# A minibinder against ectoine dioxygenase

The surface covered by this binder lay on ectoine dioxygenase from Pseudomonadota. It was made of loops, short helical pieces and a little strand, with charged side chains set among nonpolar ones.

Target sequence: MDAISTAVAAFERDGYYIARSLFSTEEVSALVELIDRSLSPALAPVEFEADVHYPGAPSSKSAPGGSTPRRLLHAFGRDSLFQQVGRHPQIVATLKALMNTDAVRLSQNHHNCVMTKHPGFSSVTSWHQDIRYWRFDRRELVSTWLALGPENAHNGGLLVIPGSHTLDFEPGQFDAALFLRTDLPANEALLAKVVSVDLKAGDMLFFHSRTLHAAGQNDSSVIKRSLVYTYRADDNQPIPETRSAVYEDIPVS

Starting binder, 63 residues: MDQELKNRLEILEERLAEVTGYPGATVEQILSGELKTIKPEDRELAKEIAAAIIQTIEELEAQ

All structures here were computed, and each effect reported was a prediction about the interface rather than a measurement.

The starting design was the first lead. Its first helix lay against target Tyr133, Arg135 and Leu178, while its third helix met target Asp175 and Ala176. Every mutation was made in the binder, on the current lead, and judged against that lead.

## Trial 1: lysine 6 to leucine, arginine 15 to leucine

Lys6 had no steady contact. Arg15 hydrogen-bonded to the backbone of target Phe174 and Asp175 and packed against Leu178, close to the like-charged Arg132. The variant was predicted to bind far worse, and the model could not place it reliably. Leucine cannot make those hydrogen bonds, but either mutation could have been responsible.

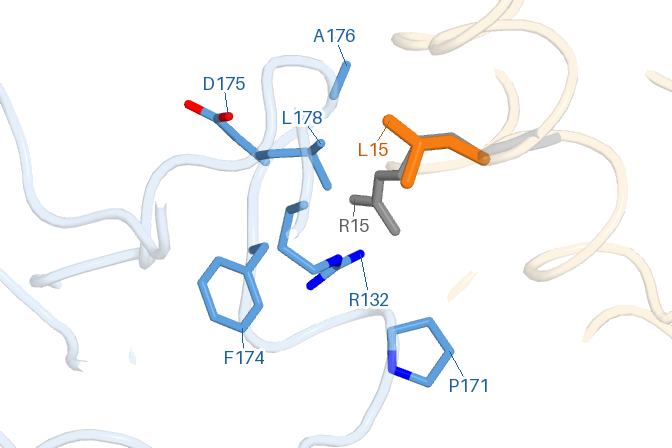
Arginine 15 to leucine, with the old side chain gray, the new one orange, and target residues including Arg132, Phe174, Asp175 and Leu178 blue. Only one of the repeated predictions is pictured each time, with dashes for its possible hydrogen bonds; the text counts only contacts that most of the models share.

## Trial 2: asparagine 7 to aspartate, glutamine 29 to glutamate, lysine 39 to serine

Asn7 rested against target Arg243, Gln29 had no lasting contact, and Lys39 formed a salt bridge with target Glu170. The predicted effect was negative, with an uncertain binding position. Serine is short and uncharged, so losing the bridge may have contributed.

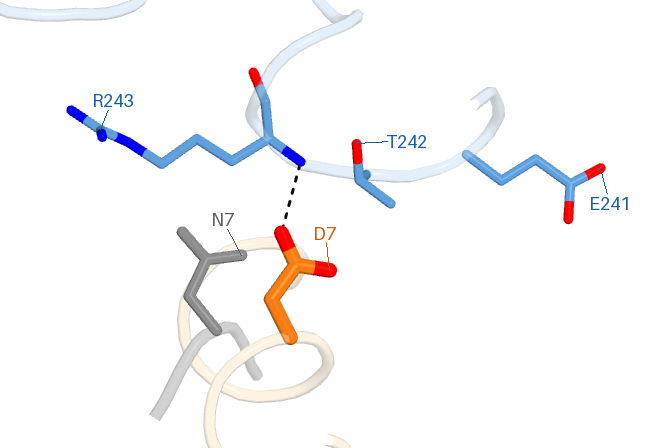
Asparagine 7 to aspartate, near target Glu241, Thr242 and Arg243.

## Trial 3: asparagine 7 to glutamate, lysine 39 to tyrosine, aspartate 42 to glutamate

Asn7 touched target Arg243, Lys39 paired with target Glu170, and Asp42 grazed target Gly172. Together the mutations were predicted to be strongly deleterious, and no dependable complex emerged. Removing a positive charge while adding a negative one probably suited this acidic patch poorly.

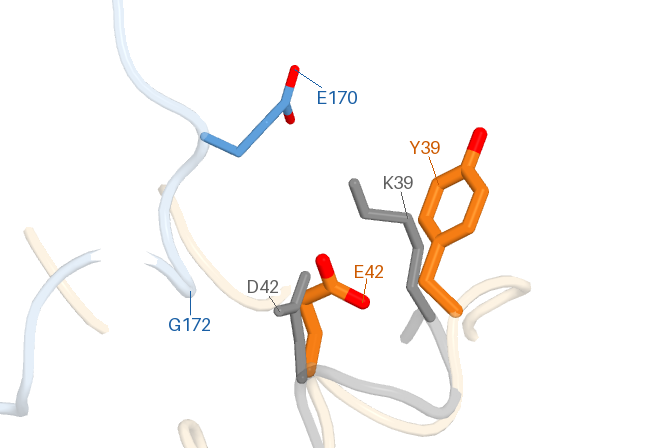
Lysine 39 to tyrosine and aspartate 42 to glutamate, with target Glu170 and Gly172.

## Trial 4: arginine 15 to histidine, glycine 33 to aspartate, lysine 39 to histidine

Arg15 bonded to the target backbone and Lys39 to target Glu170, while Gly33 sat in a loop without steady contact. The predicted effect was strongly negative, leaving the placement unresolved. Histidine, shorter and mostly neutral, may have replaced neither basic residue well.

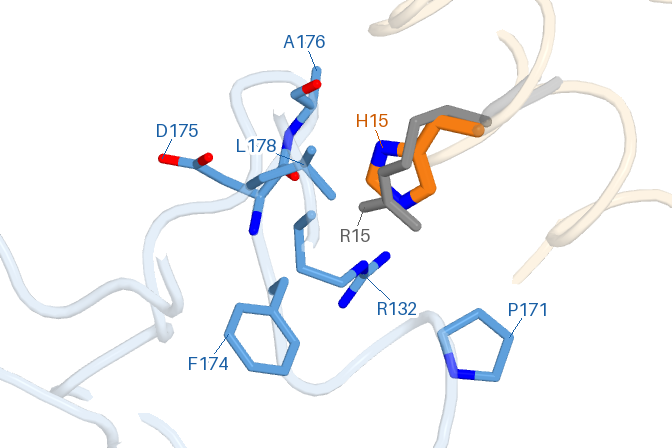
Arginine 15 to histidine, among target Arg132, Phe174, Asp175 and Leu178.

## Trial 5: glutamate 14 to aspartate, glutamate 48 to isoleucine

Glu14 made a salt bridge with target Arg135, and Glu48 brushed target Ala176. This pair was predicted to bind much worse and had no well-defined position. Aspartate keeps the charge but is one carbon shorter, perhaps too short for the bridge.

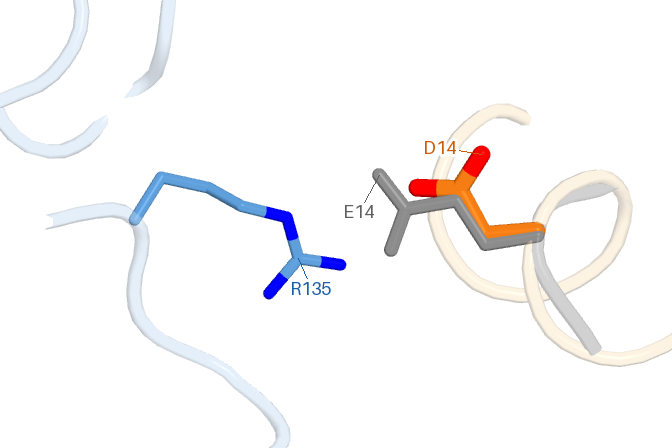
Glutamate 14 to aspartate, beside target Arg135.

## Trial 6: glutamate 10 to methionine, isoleucine 11 to glutamate

Glu10 lightly touched target Arg135 and Thr242, whereas Ile11 packed against target Tyr133 and Leu178. A large negative effect was predicted, without a trustworthy complex. Putting a carboxylate against those largely nonpolar side chains was the likelier cause.

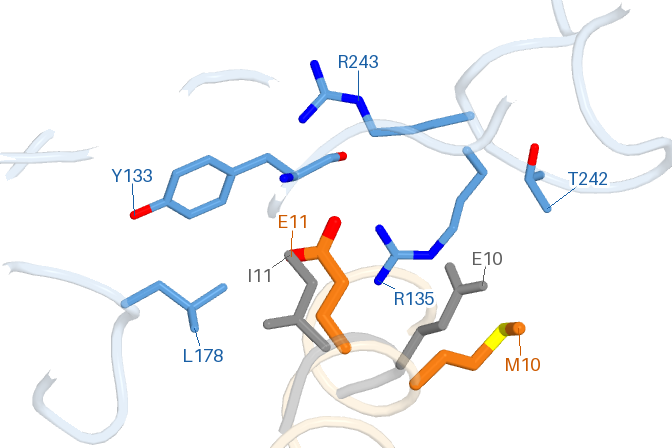
Isoleucine 11 to glutamate and glutamate 10 to methionine, with target Tyr133, Arg135, Leu178 and Thr242.

## Trial 7: arginine 15 to leucine, glutamate 41 to isoleucine

Arg15 lay against target Leu178 and the nearby backbone, with Arg132 close by. Glu41, in the third helix, had no steady partner. The variant was predicted to bind far better and became the current lead.

Leu15 kept the packing against target Leu178, giving up the hydrogen bonds but also the nearby like charge. Ile41 packed against target Glu170 and Leu184. Binder Val19 and Asp42 now met target Pro171, although Asp42 also approached the like-charged Glu170. Binder Glu18 lost its salt bridge to target Arg132, and binder Ile49 left target Ala176.

Nonpolar packing seemed to outweigh the lost polar bonds. Since Leu15 also appeared in trial 1, its value may have depended on Ile41, or Leu6 may have masked it.

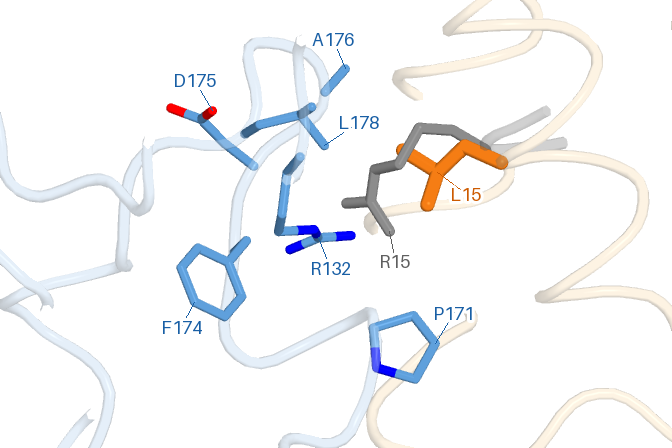
Arginine 15 to leucine, with target Arg132, Pro171 and Leu178.

## Trial 8: glycine 33 to isoleucine, alanine 50 to valine

Neither Gly33 nor Ala50 consistently touched the target. The pair was nevertheless predicted to be highly deleterious, and the binder's position became uncertain. Contacts did not explain this, but glycine allows backbone angles that isoleucine resists, so the loop may have been strained.

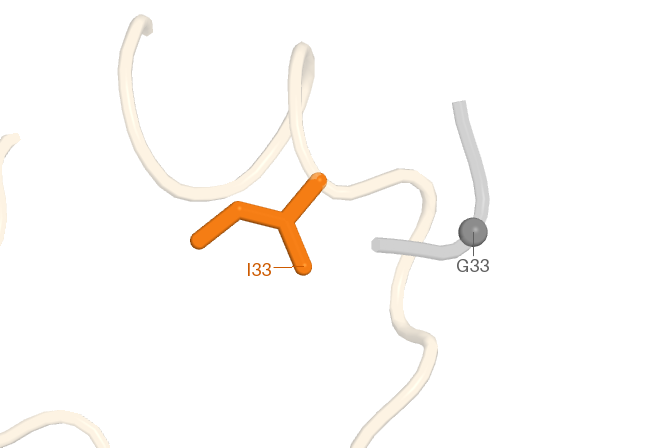
Glycine 33 to isoleucine, with no target residue close enough to draw.

## Trial 9: glycine 33 to isoleucine, glutamate 44 to arginine, alanine 51 to glutamate

Gly33, Glu44 and Ala51 all lacked steady target contacts. The predicted effect was strongly negative, with no reliable placement. The mutation shared with trial 8, Ile33, again pointed to the loop.

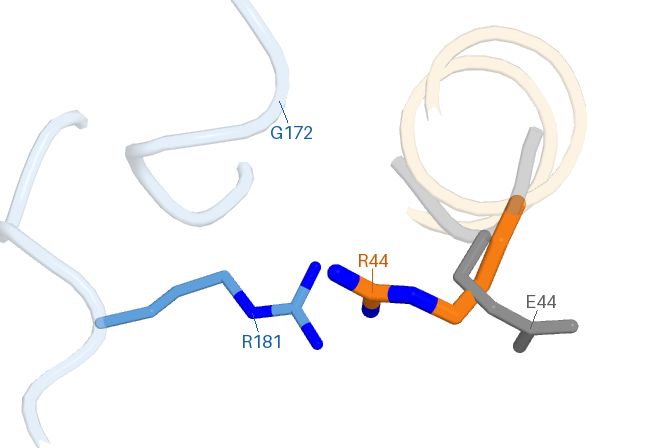
Glutamate 44 to arginine, near target Gly172 and Arg181.

## Trial 10: glutamate 13 to phenylalanine, glycine 33 to isoleucine

Neither Glu13 nor Gly33 had a regular target partner. The variant was predicted to bind much worse and was not docked convincingly. Ile33 remained a suspect, though it was never tested alone.

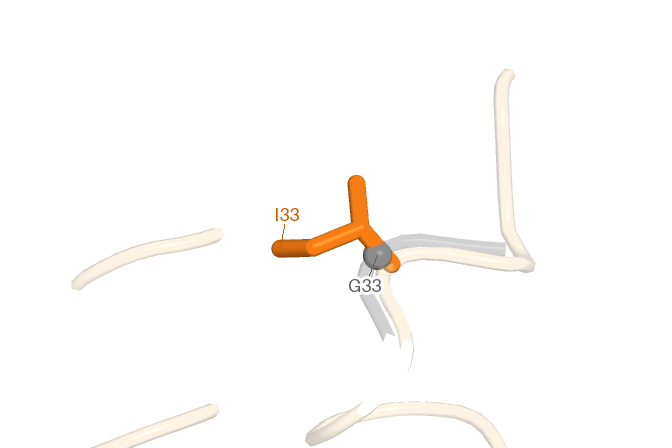
Glycine 33 to isoleucine, with no target residue in drawing range.

## Trial 11: asparagine 7 to glutamine, leucine 45 to phenylalanine

Asn7 touched target Arg243, and Leu45 nestled against target Pro171, Gly172, Asp175 and Ala176. These mutations were predicted to be strongly deleterious, and the arrangement was left in doubt. Both enlarged a side chain already in contact, and the ring may have fitted Leu45's site poorly.

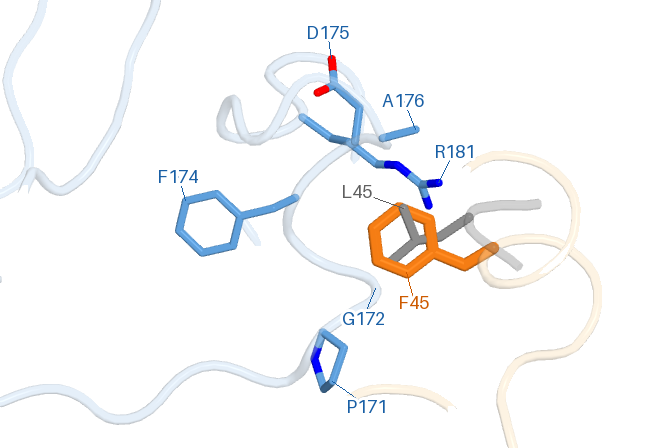
Leucine 45 to phenylalanine, among target Pro171, Gly172, Asp175 and Ala176.

## Trial 12: isoleucine 11 to leucine, glutamate 48 to alanine

Ile11 packed against target Tyr133 and Leu178. In the current lead, Glu48 hydrogen-bonded to the backbone of target Ala176. The predicted effect was large and negative, and no clear complex formed. Alanine cannot make that side-chain bond, and leucine's different branching may also have mattered.

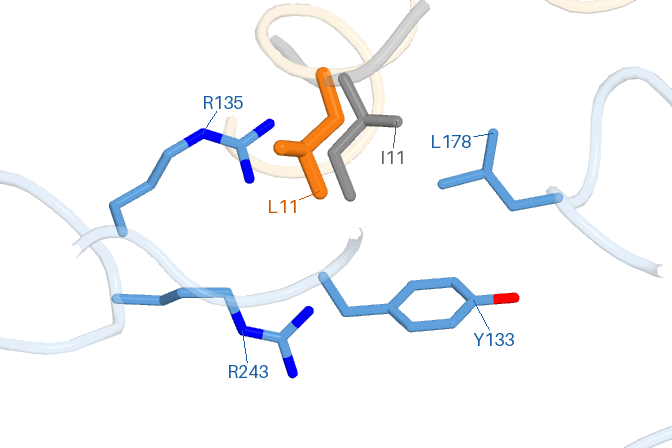
Isoleucine 11 to leucine, with target Tyr133 and Leu178.

## Trial 13: leucine 15 to methionine, glutamate 48 to phenylalanine

Leu15 leaned on target Leu178, and Glu48 bonded to the target backbone at Ala176. The variant was predicted to bind far worse, with an ill-defined position. Methionine is a mild substitute for leucine, making the lost glutamate the more plausible cause.

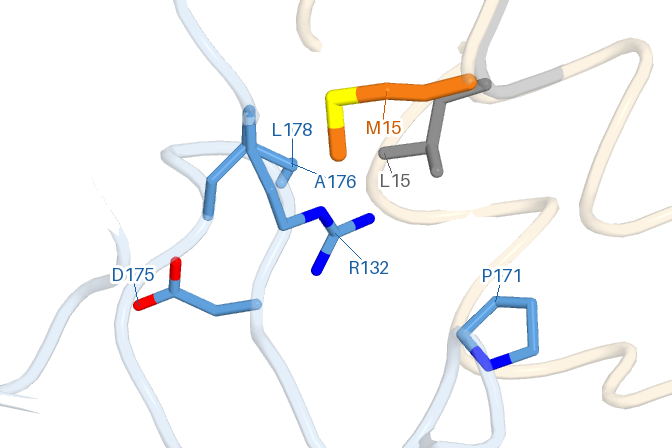
Leucine 15 to methionine, near target Pro171, Ala176 and Leu178.

## Trial 14: glutamate 10 to alanine, leucine 12 to valine, leucine 45 to isoleucine

Glu10 had no steady contact, Leu12 skimmed target Ala176, and Leu45 lay against the target stretch from Pro171 to Ala176. A strongly deleterious effect was predicted, without a dependable placement. Valine and isoleucine branch close to the backbone, which may have disturbed the helices or their packing.

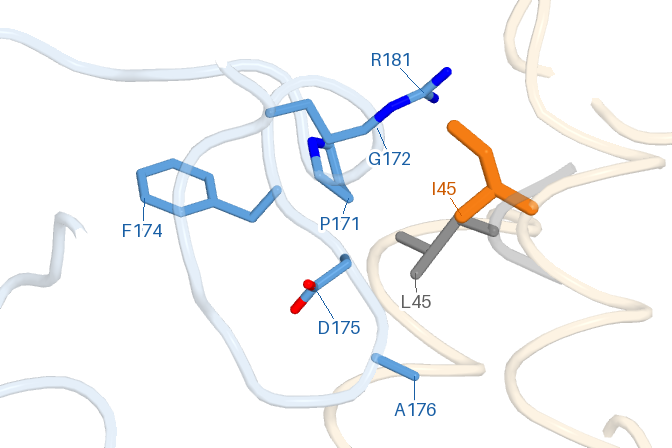
Leucine 45 to isoleucine, with target Pro171, Gly172, Asp175 and Ala176.

## Trial 15: leucine 45 to lysine, glutamate 48 to arginine

Leu45 and Glu48 both met target Ala176, by packing and by a backbone hydrogen bond respectively. The predicted effect was sharply negative, and the complex was unresolved. Besides altering both contacts, the mutations put positive charges near target Arg181, which may have repelled them.

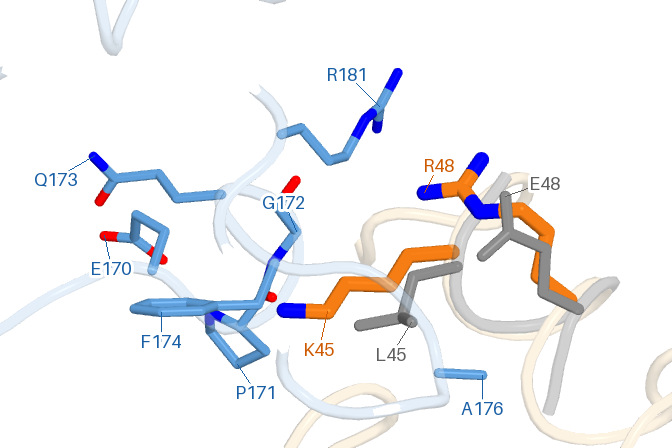
Leucine 45 to lysine and glutamate 48 to arginine, near target Pro171, Ala176 and Arg181.

## Trial 16: isoleucine 30 to methionine, glutamate 44 to arginine, alanine 50 to valine

Ile30, Glu44 and Ala50 had no steady target contacts. The combination was predicted to be beneficial and became the current lead.

Arg44 formed a salt bridge with target Asp183 and packed against target Arg181 despite their like charges. Met30 and Val50 still made no lasting contact, so Arg44 was the likeliest contributor, though it was not isolated. Val50 and Arg44 had each accompanied Ile33 before, which strengthened the suspicion that Ile33 harmed trials 8 and 9.

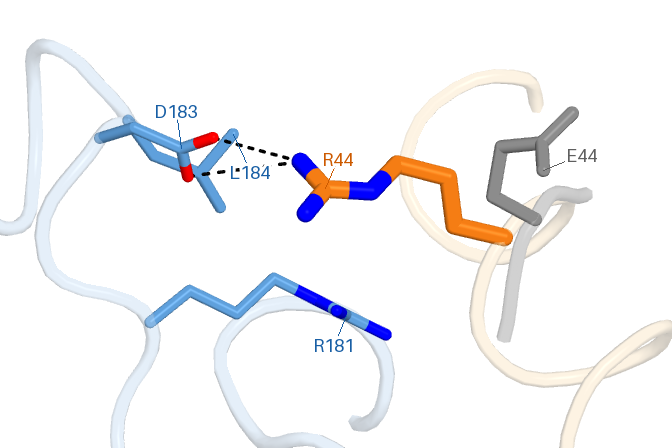
Glutamate 44 to arginine, with target Arg181, Asp183 and Leu184.

## Trial 17: glutamate 13 to phenylalanine, alanine 51 to glutamate, isoleucine 54 to lysine

None of the original residues steadily touched the target. The variant was predicted to bind far worse and could not be positioned reliably. Contacts offered no explanation, but the binder's own fold may have suffered. Phe13 and Glu51 could therefore also have contributed in trials 10 and 9, respectively.

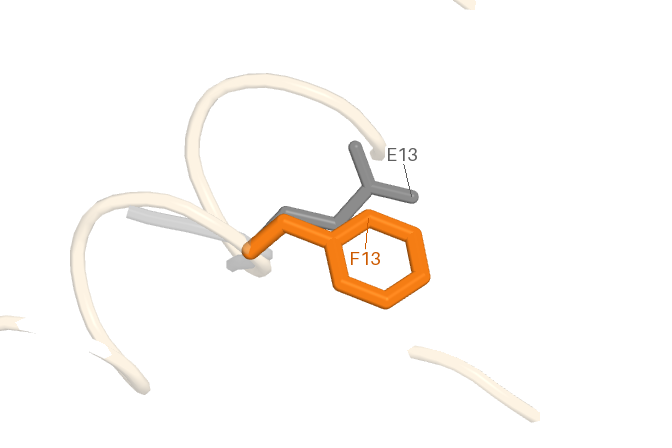
Glutamate 13 to phenylalanine, with no target residue near enough to show.

## The overall best design

The design from trial 16 was the best, carrying Leu15, Met30, Ile41, Arg44 and Val50. It was predicted to bind far better than the start, with a confidently modelled interface.

Final sequence: MDQELKNRLEILEELLAEVTGYPGATVEQMLSGELKTIKPIDRRLAKEIVAAIIQTIEELEAQ

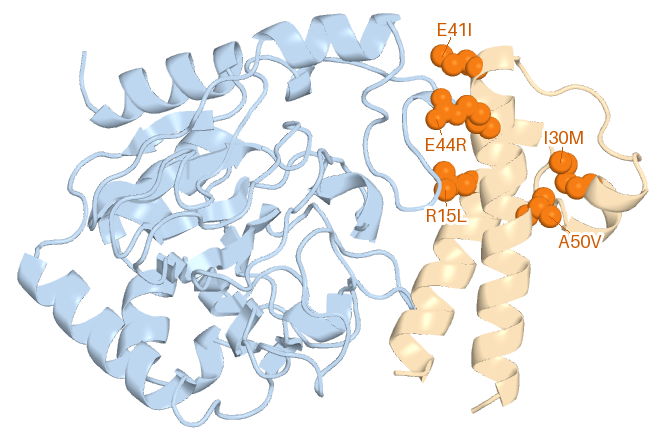
The final complex, with the target pale blue, the binder pale orange and the side chains that differ from the start as orange spheres.

## What this target wanted from a binder

The predictions favored nonpolar packing at the center: binder Ile11 against target Tyr133 and Leu178, Leu15 against Leu178, Val19 against Pro171, Ile41 against Glu170, and Leu45 against Pro171, Gly172, Asp175 and Ala176.

Around it, they favored long, complementary charges: binder Glu14 with target Arg135, Lys39 with Glu170, and Arg44 with Asp183. Binder Glu48 finally both bridged to target Arg181 and bonded to the Ala176 backbone. Binder Asp42 bonded to the backbone of target Gly172, and binder Asn7 rested on target Arg243.

The predictions disfavored shortening or neutralizing the salt-bridging side chains, adding charge or changing shape at binder positions 11 and 45, and replacing Asn7, Gly33 or Glu48. Because mutations always came in groups, each of these preferences remained an inference.